The target is a transcriptional regulator with an XRE-family HTH domain, from Methylobacteriaceae.

Target sequence: MTSEMVRAARMLLRWDQKDLAEASGIALSTIKRLETKPGPLGAHGATIQVLRLALEKAGVTFIEGDTCGVQIAAVRGQR

Starting nanobody, numbered sequentially along the chain: QVQLQESGGGLVQPGGSLRLSCAASGTLDIAYRSGWYRQAPGKERELVASILGESIARYAESVEGRFTISRDNVKNTLYLQMNSLKPEDTAMYYCRDKRTDSWGQGTQVTVSS

Predicted structure:
């Protein structure tokens, strides 16, 4: 999971960084730092997993492997 | 496109209470922030309260402790409980859904003795 993927996930949800901090319980300053540096997140695995779970609970799917990216369901309303 | 309809406004005395409702034509996605804004005559529209998910709420300082935002996902409705109303709360109140950037037509709240 990369800084670019986290930023893309937030854009799909129309979240600002404060929204992500509130949803994940991670400090806003930590989110700002992690999003500033390109590439792999510079954080402990536990922090990365907390961040991933918060975004996945909101409906984001992370695509890692032969292709990479993020997606959400296009259907309006409930998932 | 989601269509939004506010209701529950009216004339109330200072110290009174009102509950605003915002009915949506489709399901509101709780992954996106929804909220209430207000605009008094001659002023810019300002955020009053917003909610993300089931319970992550933000409030303007001027209303914190007096107003409570909530949503009912079964009824597809956003609420604003307004207690201890003051004359300065007089405004047109609008609901907004950030997924589609949709606004309602507004409901008037007037606090006057």
């Amino acid at each position: 999971m990369t800084s670019e993927m986290v930023r893309a996930a937030r854009m799909l949800l129309r979240w600002d960084q404060k929204d992500l901090a509130e949803a994940s319980g991670i400090a806003l300053s930590t989110i700002k730092r992690l999003e500033t540096k390109p590439g792999p997140l510079g954080a402990h695995g536990a922090t990365i997993q907390v961040l991933r779970l918060a975004l996945e609970k909101a409906g984001v799917t992370f695509i890692e492997g032969d292709t990479c990216g993020v997606q959400i369901a296009a259907v309006r309303g409930q998932r | 496109q989601v269509q939004l309809q506010e209701s529950g406004g009216g004339l109330v005395q200072p110290g009174g209470s009102l509950r605003l409702s915002c009915a949506a034509s489709g399901t509101l996605d709780i992954a996106y922030r929804s909220g209430w804004y207000r605009q008094a005559p001659g002023k810019e529209r300002e955020l009053v309260a917003s909610i993300l998910g089931e319970s992550i709420a933000r409030y303007a300082e001027s209303v914190e402790g007096r107003f409570t935002i909530s949503r009912d996902n079964v009824k597809n409705t956003l609420y604003l409980q307004m207690n201890s109303l003051k004359p300065e709360d007089t405004a047109m109140y609008y609901c907004r859904d950030k997924r589609t950037d949709s606004w309602g037509q507004g409901t008037q709240v007037t606090v006057s003795s």

Every effect described here rests on how a computer model judges the interface it predicts, so structures and outcomes alike are computed, not measured.

## Design 1: D101W

Does D101W disrupt the binder's association with the target? Yes, predicted association suffers. The binder's Asp101, in CDR3, trades a small acidic side chain for a bulky aromatic one. Neither version is placed reliably on the target, so no contact explains the loss, and the starting sequence remains the running best.

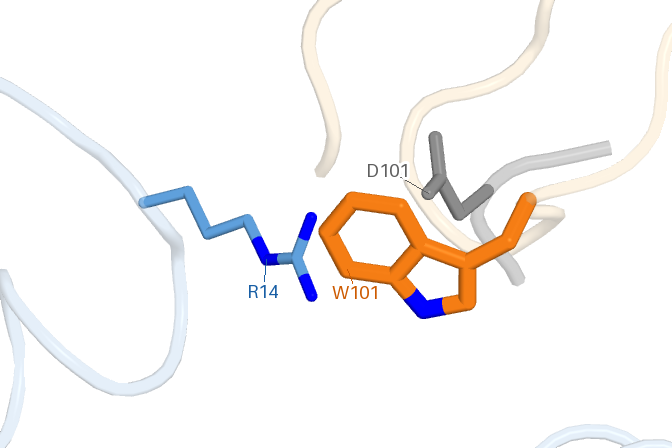
D101W near target Arg14, with the old side chain in gray, the new one in orange and the target's residues in blue. Here and below, any dashes link polar atoms that lie close in one sampled model; only those that persist from model to model count as bonds in the text.

## Design 2: A31S

Suppose someone claims that the A31S variant binds better than the running best: do you agree? You should disagree, since it is predicted to be about equal. Serine adds a hydroxyl to CDR1 with little extra bulk, but the binding arrangement stays uncertain, and we keep Ala31.

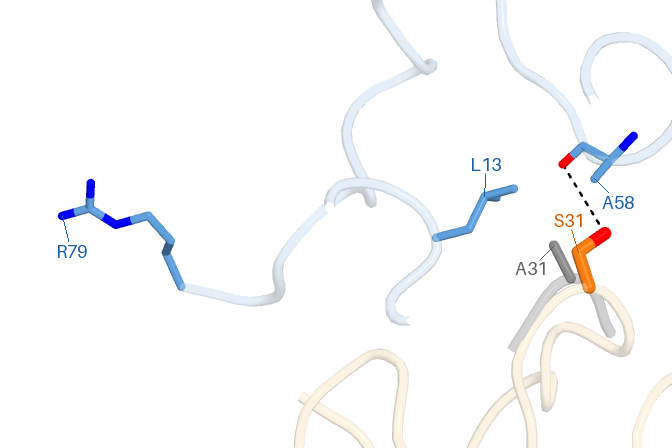
A31S with target Leu13, Ala58 and Arg79.

## Design 3: R33I and R99Q

Would R33I with R99Q strengthen the binder's grip? No, the modelled grip weakens. CDR1 and CDR3 each give up a positive charge. Either arginine might be useful, but we have no trustworthy contacts and cannot separate the two mutations.

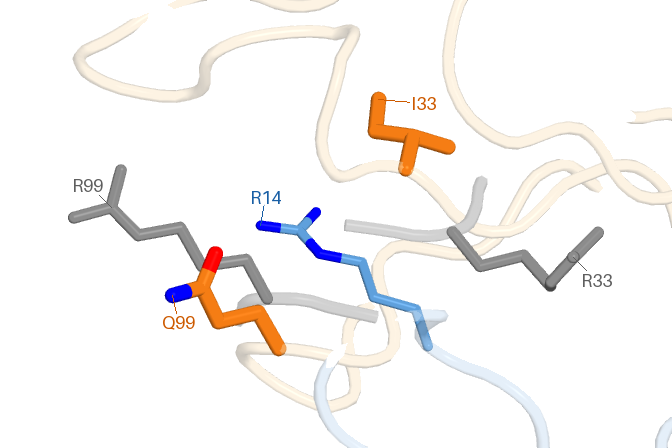
R33I and R99Q with target Arg14.

## Design 4: T27N and D29E

After T27N and D29E, does binding go down? Yes, it is computed to go down. These are mild CDR1 changes: position 27 stays polar, and position 29 keeps its negative charge on a longer side chain. The complex is too uncertain to tell us why they hurt.

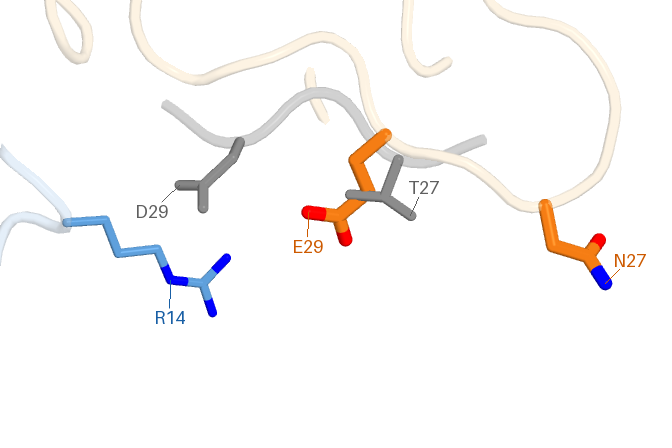
T27N and D29E with target Arg14.

## Design 5: L52Y and I56V

Can you tell me whether L52Y with I56V weakens or strengthens the grip? The prediction is that the pair weakens it. In CDR2, Leu52 becomes a larger aromatic residue while Ile56 loses a carbon. With no dependable placement, we cannot say which change of shape matters.

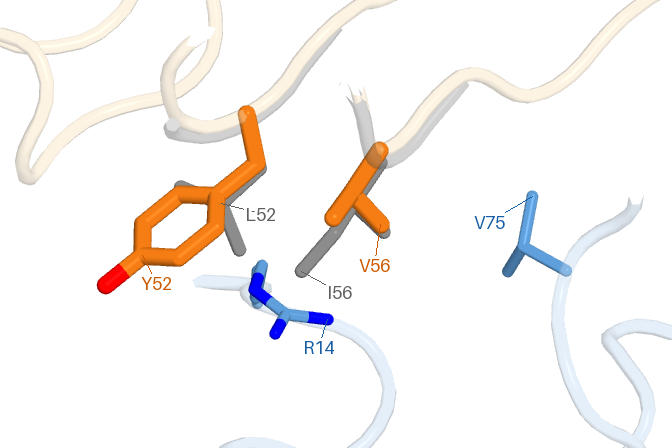
L52Y and I56V with target Arg14 and Val75.

## Design 6: L52N

Does L52N reduce how well the binder holds on? Yes, the expected hold is reduced. Asparagine is close to leucine in size but polar, which suggests that position 52 prefers a hydrophobic side chain, although there is no firm structure here to confirm it.

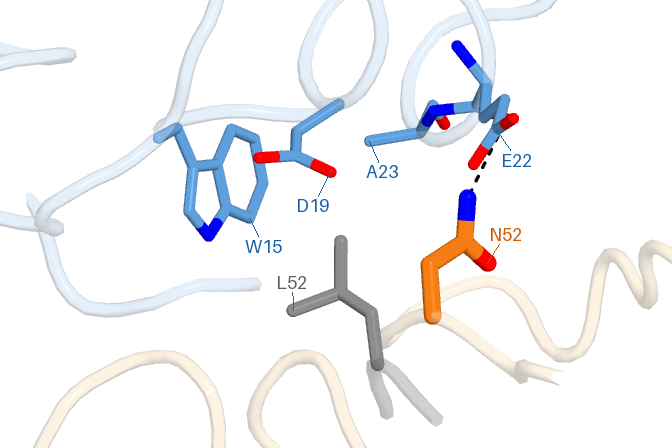
L52N with target Trp15, Asp19, Glu22 and Ala23.

## Design 7: D29F and A31I

Do D29F and A31I disrupt association? Yes, association is predicted to be poorer. CDR1 loses a charge and gains two hydrophobic side chains. Such groups generally help only where they fit, and these produce no well-defined interface.

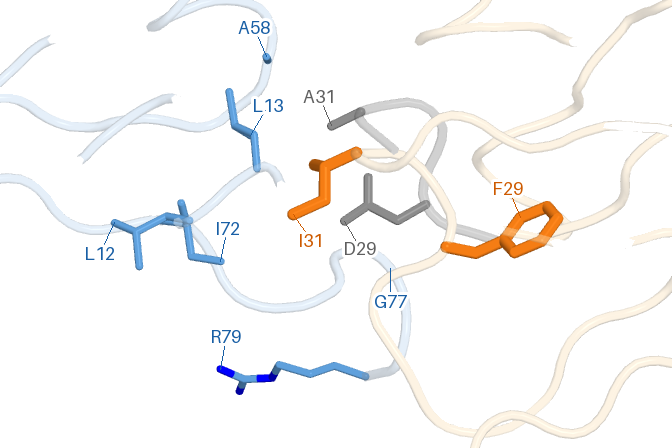
D29F and A31I with target Leu12, Leu13, Ala58, Ile72, Gly77 and Arg79.

## Design 8: Y32D

Would you agree that Y32D makes a better binder than the running best? The prediction disagrees: it binds worse. CDR1 exchanges a broad aromatic ring for a short acid. The missing ring or the added charge could be responsible, and the uncertain structures cannot decide between them.

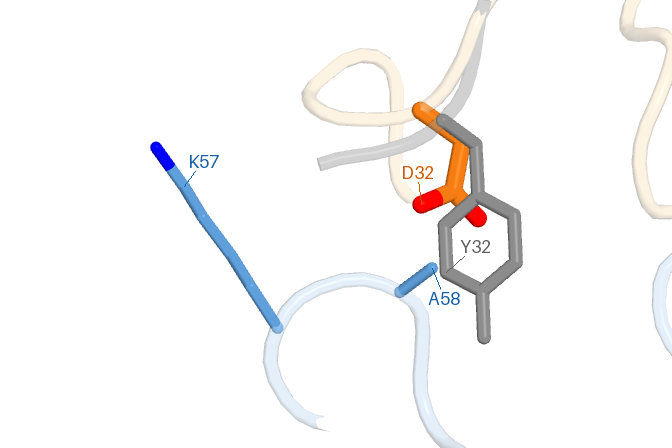
Y32D with target Lys57 and Ala58.

## Design 9: Y32L and R58F

Would Y32L with R58F tighten the grip? No, the computed grip loosens. The binder loses a ring and hydroxyl at position 32, and a positive charge at position 58 in CDR2. Its placement is still unresolved, and neither mutation can be blamed alone.

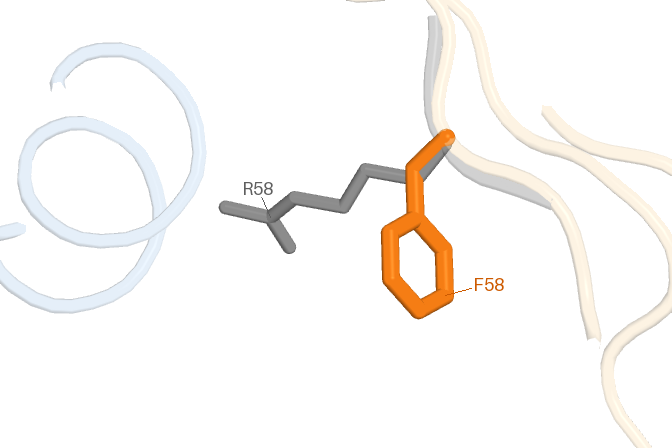
R58F, with no target residue close enough to be drawn.

## Design 10: Y32A and L52I

Does binding fall after Y32A and L52I? Yes, predicted binding falls. Alanine removes most of Tyr32, while isoleucine moves the branch point at position 52. Reliable contacts are again lacking, but every replacement of Tyr32 so far accompanies a loss, hinting that it is useful. The starting sequence is still the running best.

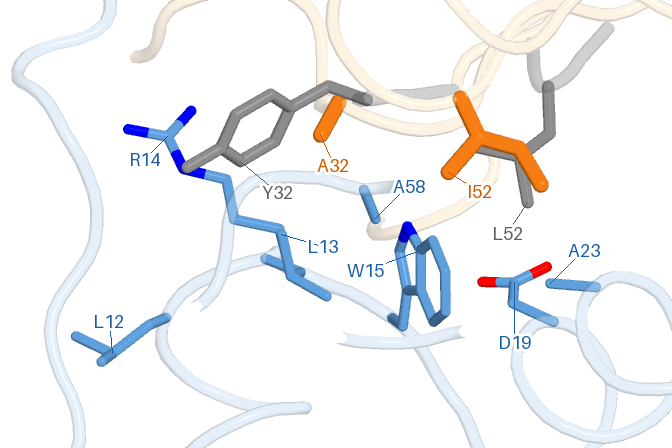
Y32A and L52I with target residues including Leu13, Arg14, Trp15 and Asp19.

## Design 11: D29Y and A31S

Which way do D29Y and A31S move the grip, weaker or stronger? Far stronger, by prediction, and both mutations enter the running best.

The binder now takes a well-defined position. Its Tyr29 lies against target Ala74, Val75 and Arg76, in the C-terminal loop. Its Ser31 hydrogen-bonds to the backbone of target Ala58 and Val75, rests against Ala74, and uses its own backbone to bond to target Trp15.

Recall that A31S alone changes little, so D29Y makes the difference once serine is present. A ring plausibly covers that loop better than a short acid can. We have not seen Tyr29 without Ser31, however, and the two may cooperate. The similar ring in design 7 may fail because Ile31 cannot fit or bond as serine does, or because phenylalanine lacks tyrosine's hydroxyl.

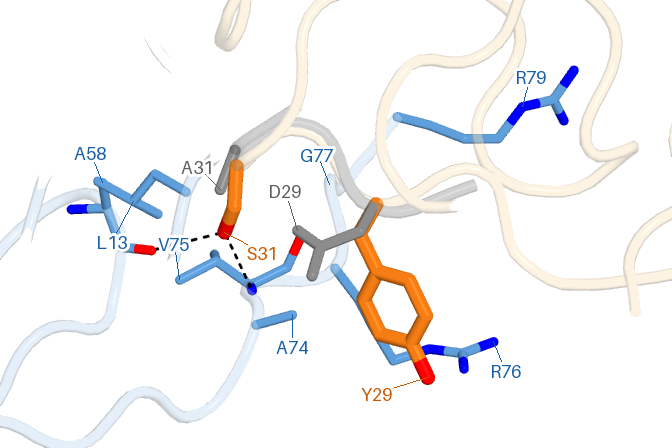
D29Y and A31S with target residues including Ala58, Ala74, Val75 and Arg76.

## Design 12: S31R and Y32K

Do S31R and Y32K lessen the binder's hold? Yes, the modelled hold drops sharply, and the defined arrangement is lost. In the running best, Ser31 sits close to the target's backbone, while Tyr32 leans on target Leu13 and Arg14 and hydrogen-bonds to the backbone of Leu12. Arginine may be too large for serine's place, and lysine may be repelled by target Arg14. Either could account for the drop.

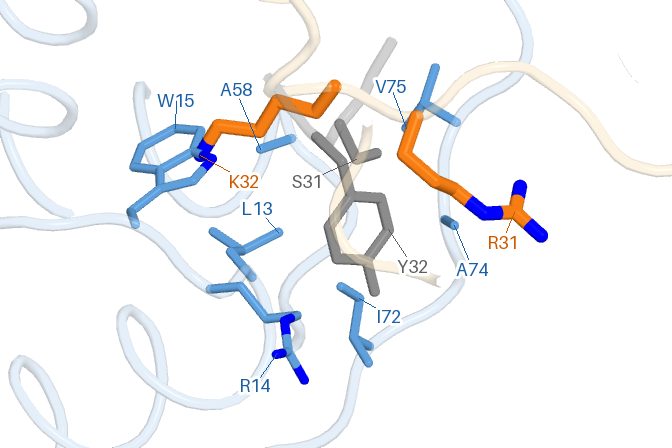
S31R and Y32K with target residues including Leu13, Arg14, Trp15, Ala58 and Val75.

## Design 13: Y29L and R58I

Is association disrupted by Y29L with R58I? Yes, severely in the prediction, which no longer settles on a placement. Leucine removes the ring that covers target Ala74 through Arg76. Isoleucine cannot make the salt bridges that binder Arg58 forms with target Asp19 and Glu22. Two separate patches change at once, so we cannot apportion the damage.

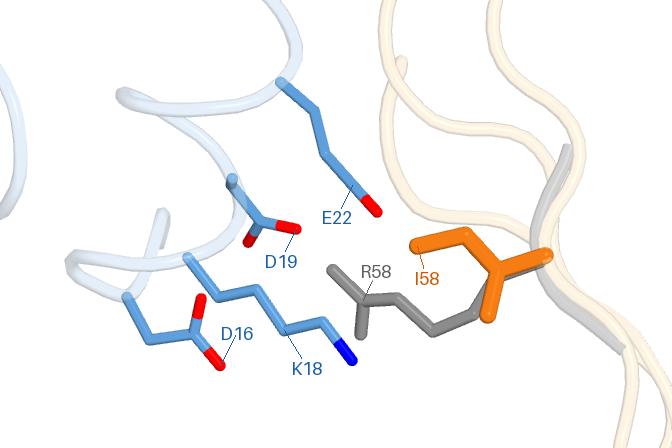
R58I with target Asp16, Lys18, Asp19 and Glu22.

## Design 14: A57I

If I say the A57I variant binds better than the running best, do you agree? You can agree: it is predicted to bind better, and we carry Ile57 forward.

Neither alanine nor isoleucine at this CDR2 position touches the target consistently. Elsewhere, the backbone of binder Arg99 gains a hydrogen bond to target Arg14. The larger, branched side chain might steady the binder's own structure, but contacts at position 57 do not explain the gain.

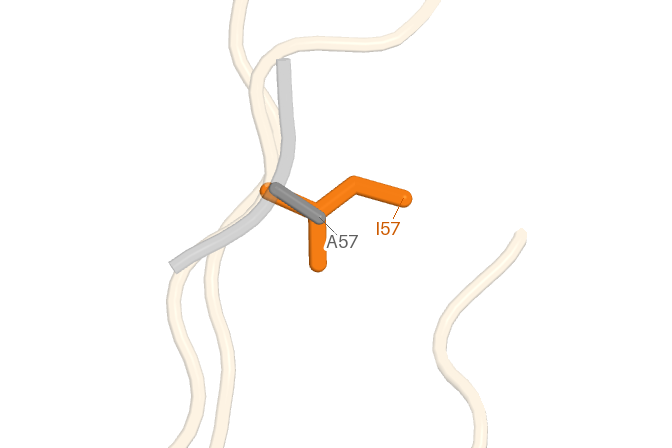
A57I, with no target residue near enough to be drawn.

## Design 15: Y32F and R99Q

Would Y32F with R99Q give a firmer grip? No, the expected grip is far weaker, and the placement becomes unreliable. Phenylalanine keeps the ring of Tyr32 but lacks the hydroxyl that bonds to the backbone of target Leu12.

It is tempting to stop there, yet R99Q also appears in design 3, another loss. Binder Arg99 bonds to target Arg14 through its backbone, which glutamine could also do, so any effect of that mutation may be indirect, through the shape of CDR3. Neither change is tested alone.

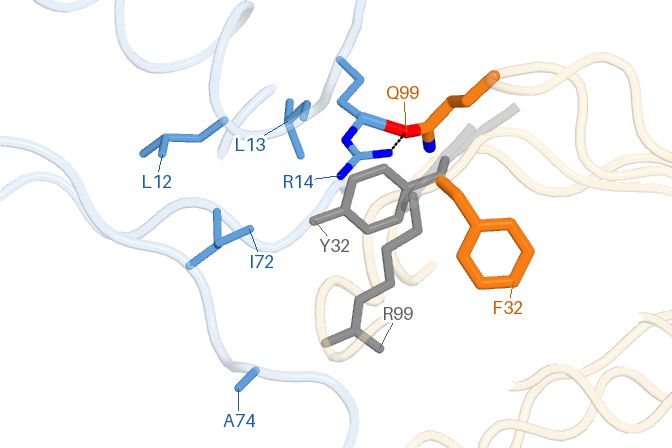
Y32F and R99Q with target Leu12, Leu13, Arg14, Ile72 and Ala74.

## Design 16: R58W

After R58W, does binding decline? Yes, computed binding declines steeply, leaving no clear arrangement. In the running best, binder Arg58 forms salt bridges with target Asp16, Asp19 and Glu22, and lies against Lys18 despite their like charges.

Tryptophan offers plenty of surface but no charge to pair with those acids. Because this mutation stands alone, it is our best evidence that the patch favors a long, positive side chain. The losses in designs containing R58F and R58I fit the same reading.

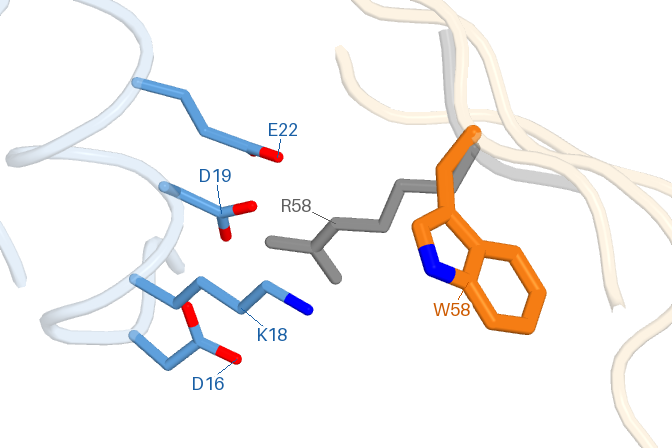
R58W with target Asp16, Lys18, Asp19 and Glu22.

## Design 17: S34Q and T100Y

What would you say, do S34Q and T100Y weaken or strengthen the grip? They are predicted to strengthen it, and both are kept.

Position 34 in CDR1 makes no lasting target contact as either serine or glutamine. In CDR3, Tyr100 just grazes target Arg14, where Thr100 has no consistent contact. Meanwhile, binder Ser31 stops resting against target Ala74. These small shifts do not explain the improvement, and neither mutation can take the credit alone.

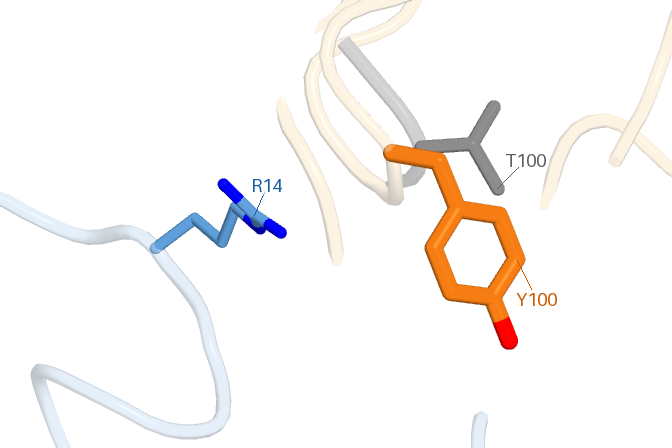
T100Y with target Arg14.

## What does this target want from a binder?

The best design overall carries D29Y, A31S, S34Q, A57I and T100Y, and is predicted to bind far better than the start, with a confidently modelled interface.

Its sequence is: QVQLQESGGGLVQPGGSLRLSCAASGTLYISYRQGWYRQAPGKERELVASILGESIIRYAESVEGRFTISRDNVKNTLYLQMNSLKPEDTAMYYCRDKRYDSWGQGTQVTVSS

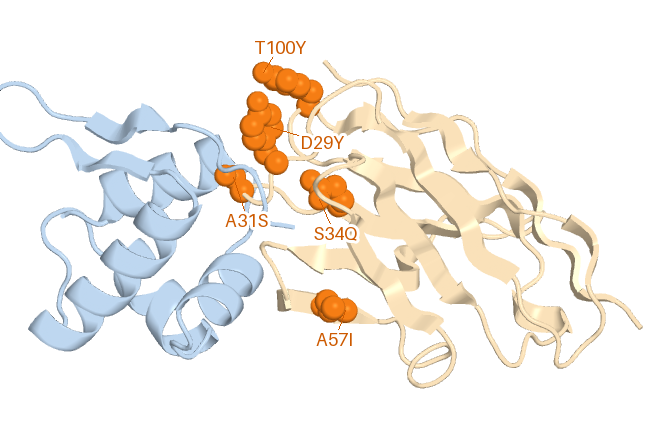
The whole final complex, with the target in pale blue, the binder in pale orange and the side chains that differ from the start as orange spheres.

Along the target's C-terminal loop, the predictions favor tyrosine at binder position 29 together with a small hydrogen-bonding serine at 31. Binder Thr27 and Ile30 extend this patch by bonding to target Arg76 and the Val75 backbone, respectively. Binder Glu54 and framework Asn73 reach the backbone of target Gln78. Tyrosine is also favored at 32, where it still lies against target Leu13 and Arg14, although its bond to Leu12 is not among the final contacts.

At the target's acidic patch, the predictions favor positive charge. Binder Arg58 pairs with target Asp16, Asp19 and Glu22, and binder Arg33 with the latter two. Beside them, aliphatic side chains appear to suit: binder Leu52 meets target Trp15 and Asp19, and binder Ile56 meets target Glu22 and Ala23. The binder's Ile57 and its Gln34 and Tyr100 pair are favored too, despite little direct contact.

The predictions argue most directly against tryptophan at 58 or 101, aspartate at 32 and asparagine at 52. Paired mutations also caution, less decisively, against other hydrophobic residues at 58, bulk at 31, and giving up Tyr29, Tyr32, Arg33 or Arg99.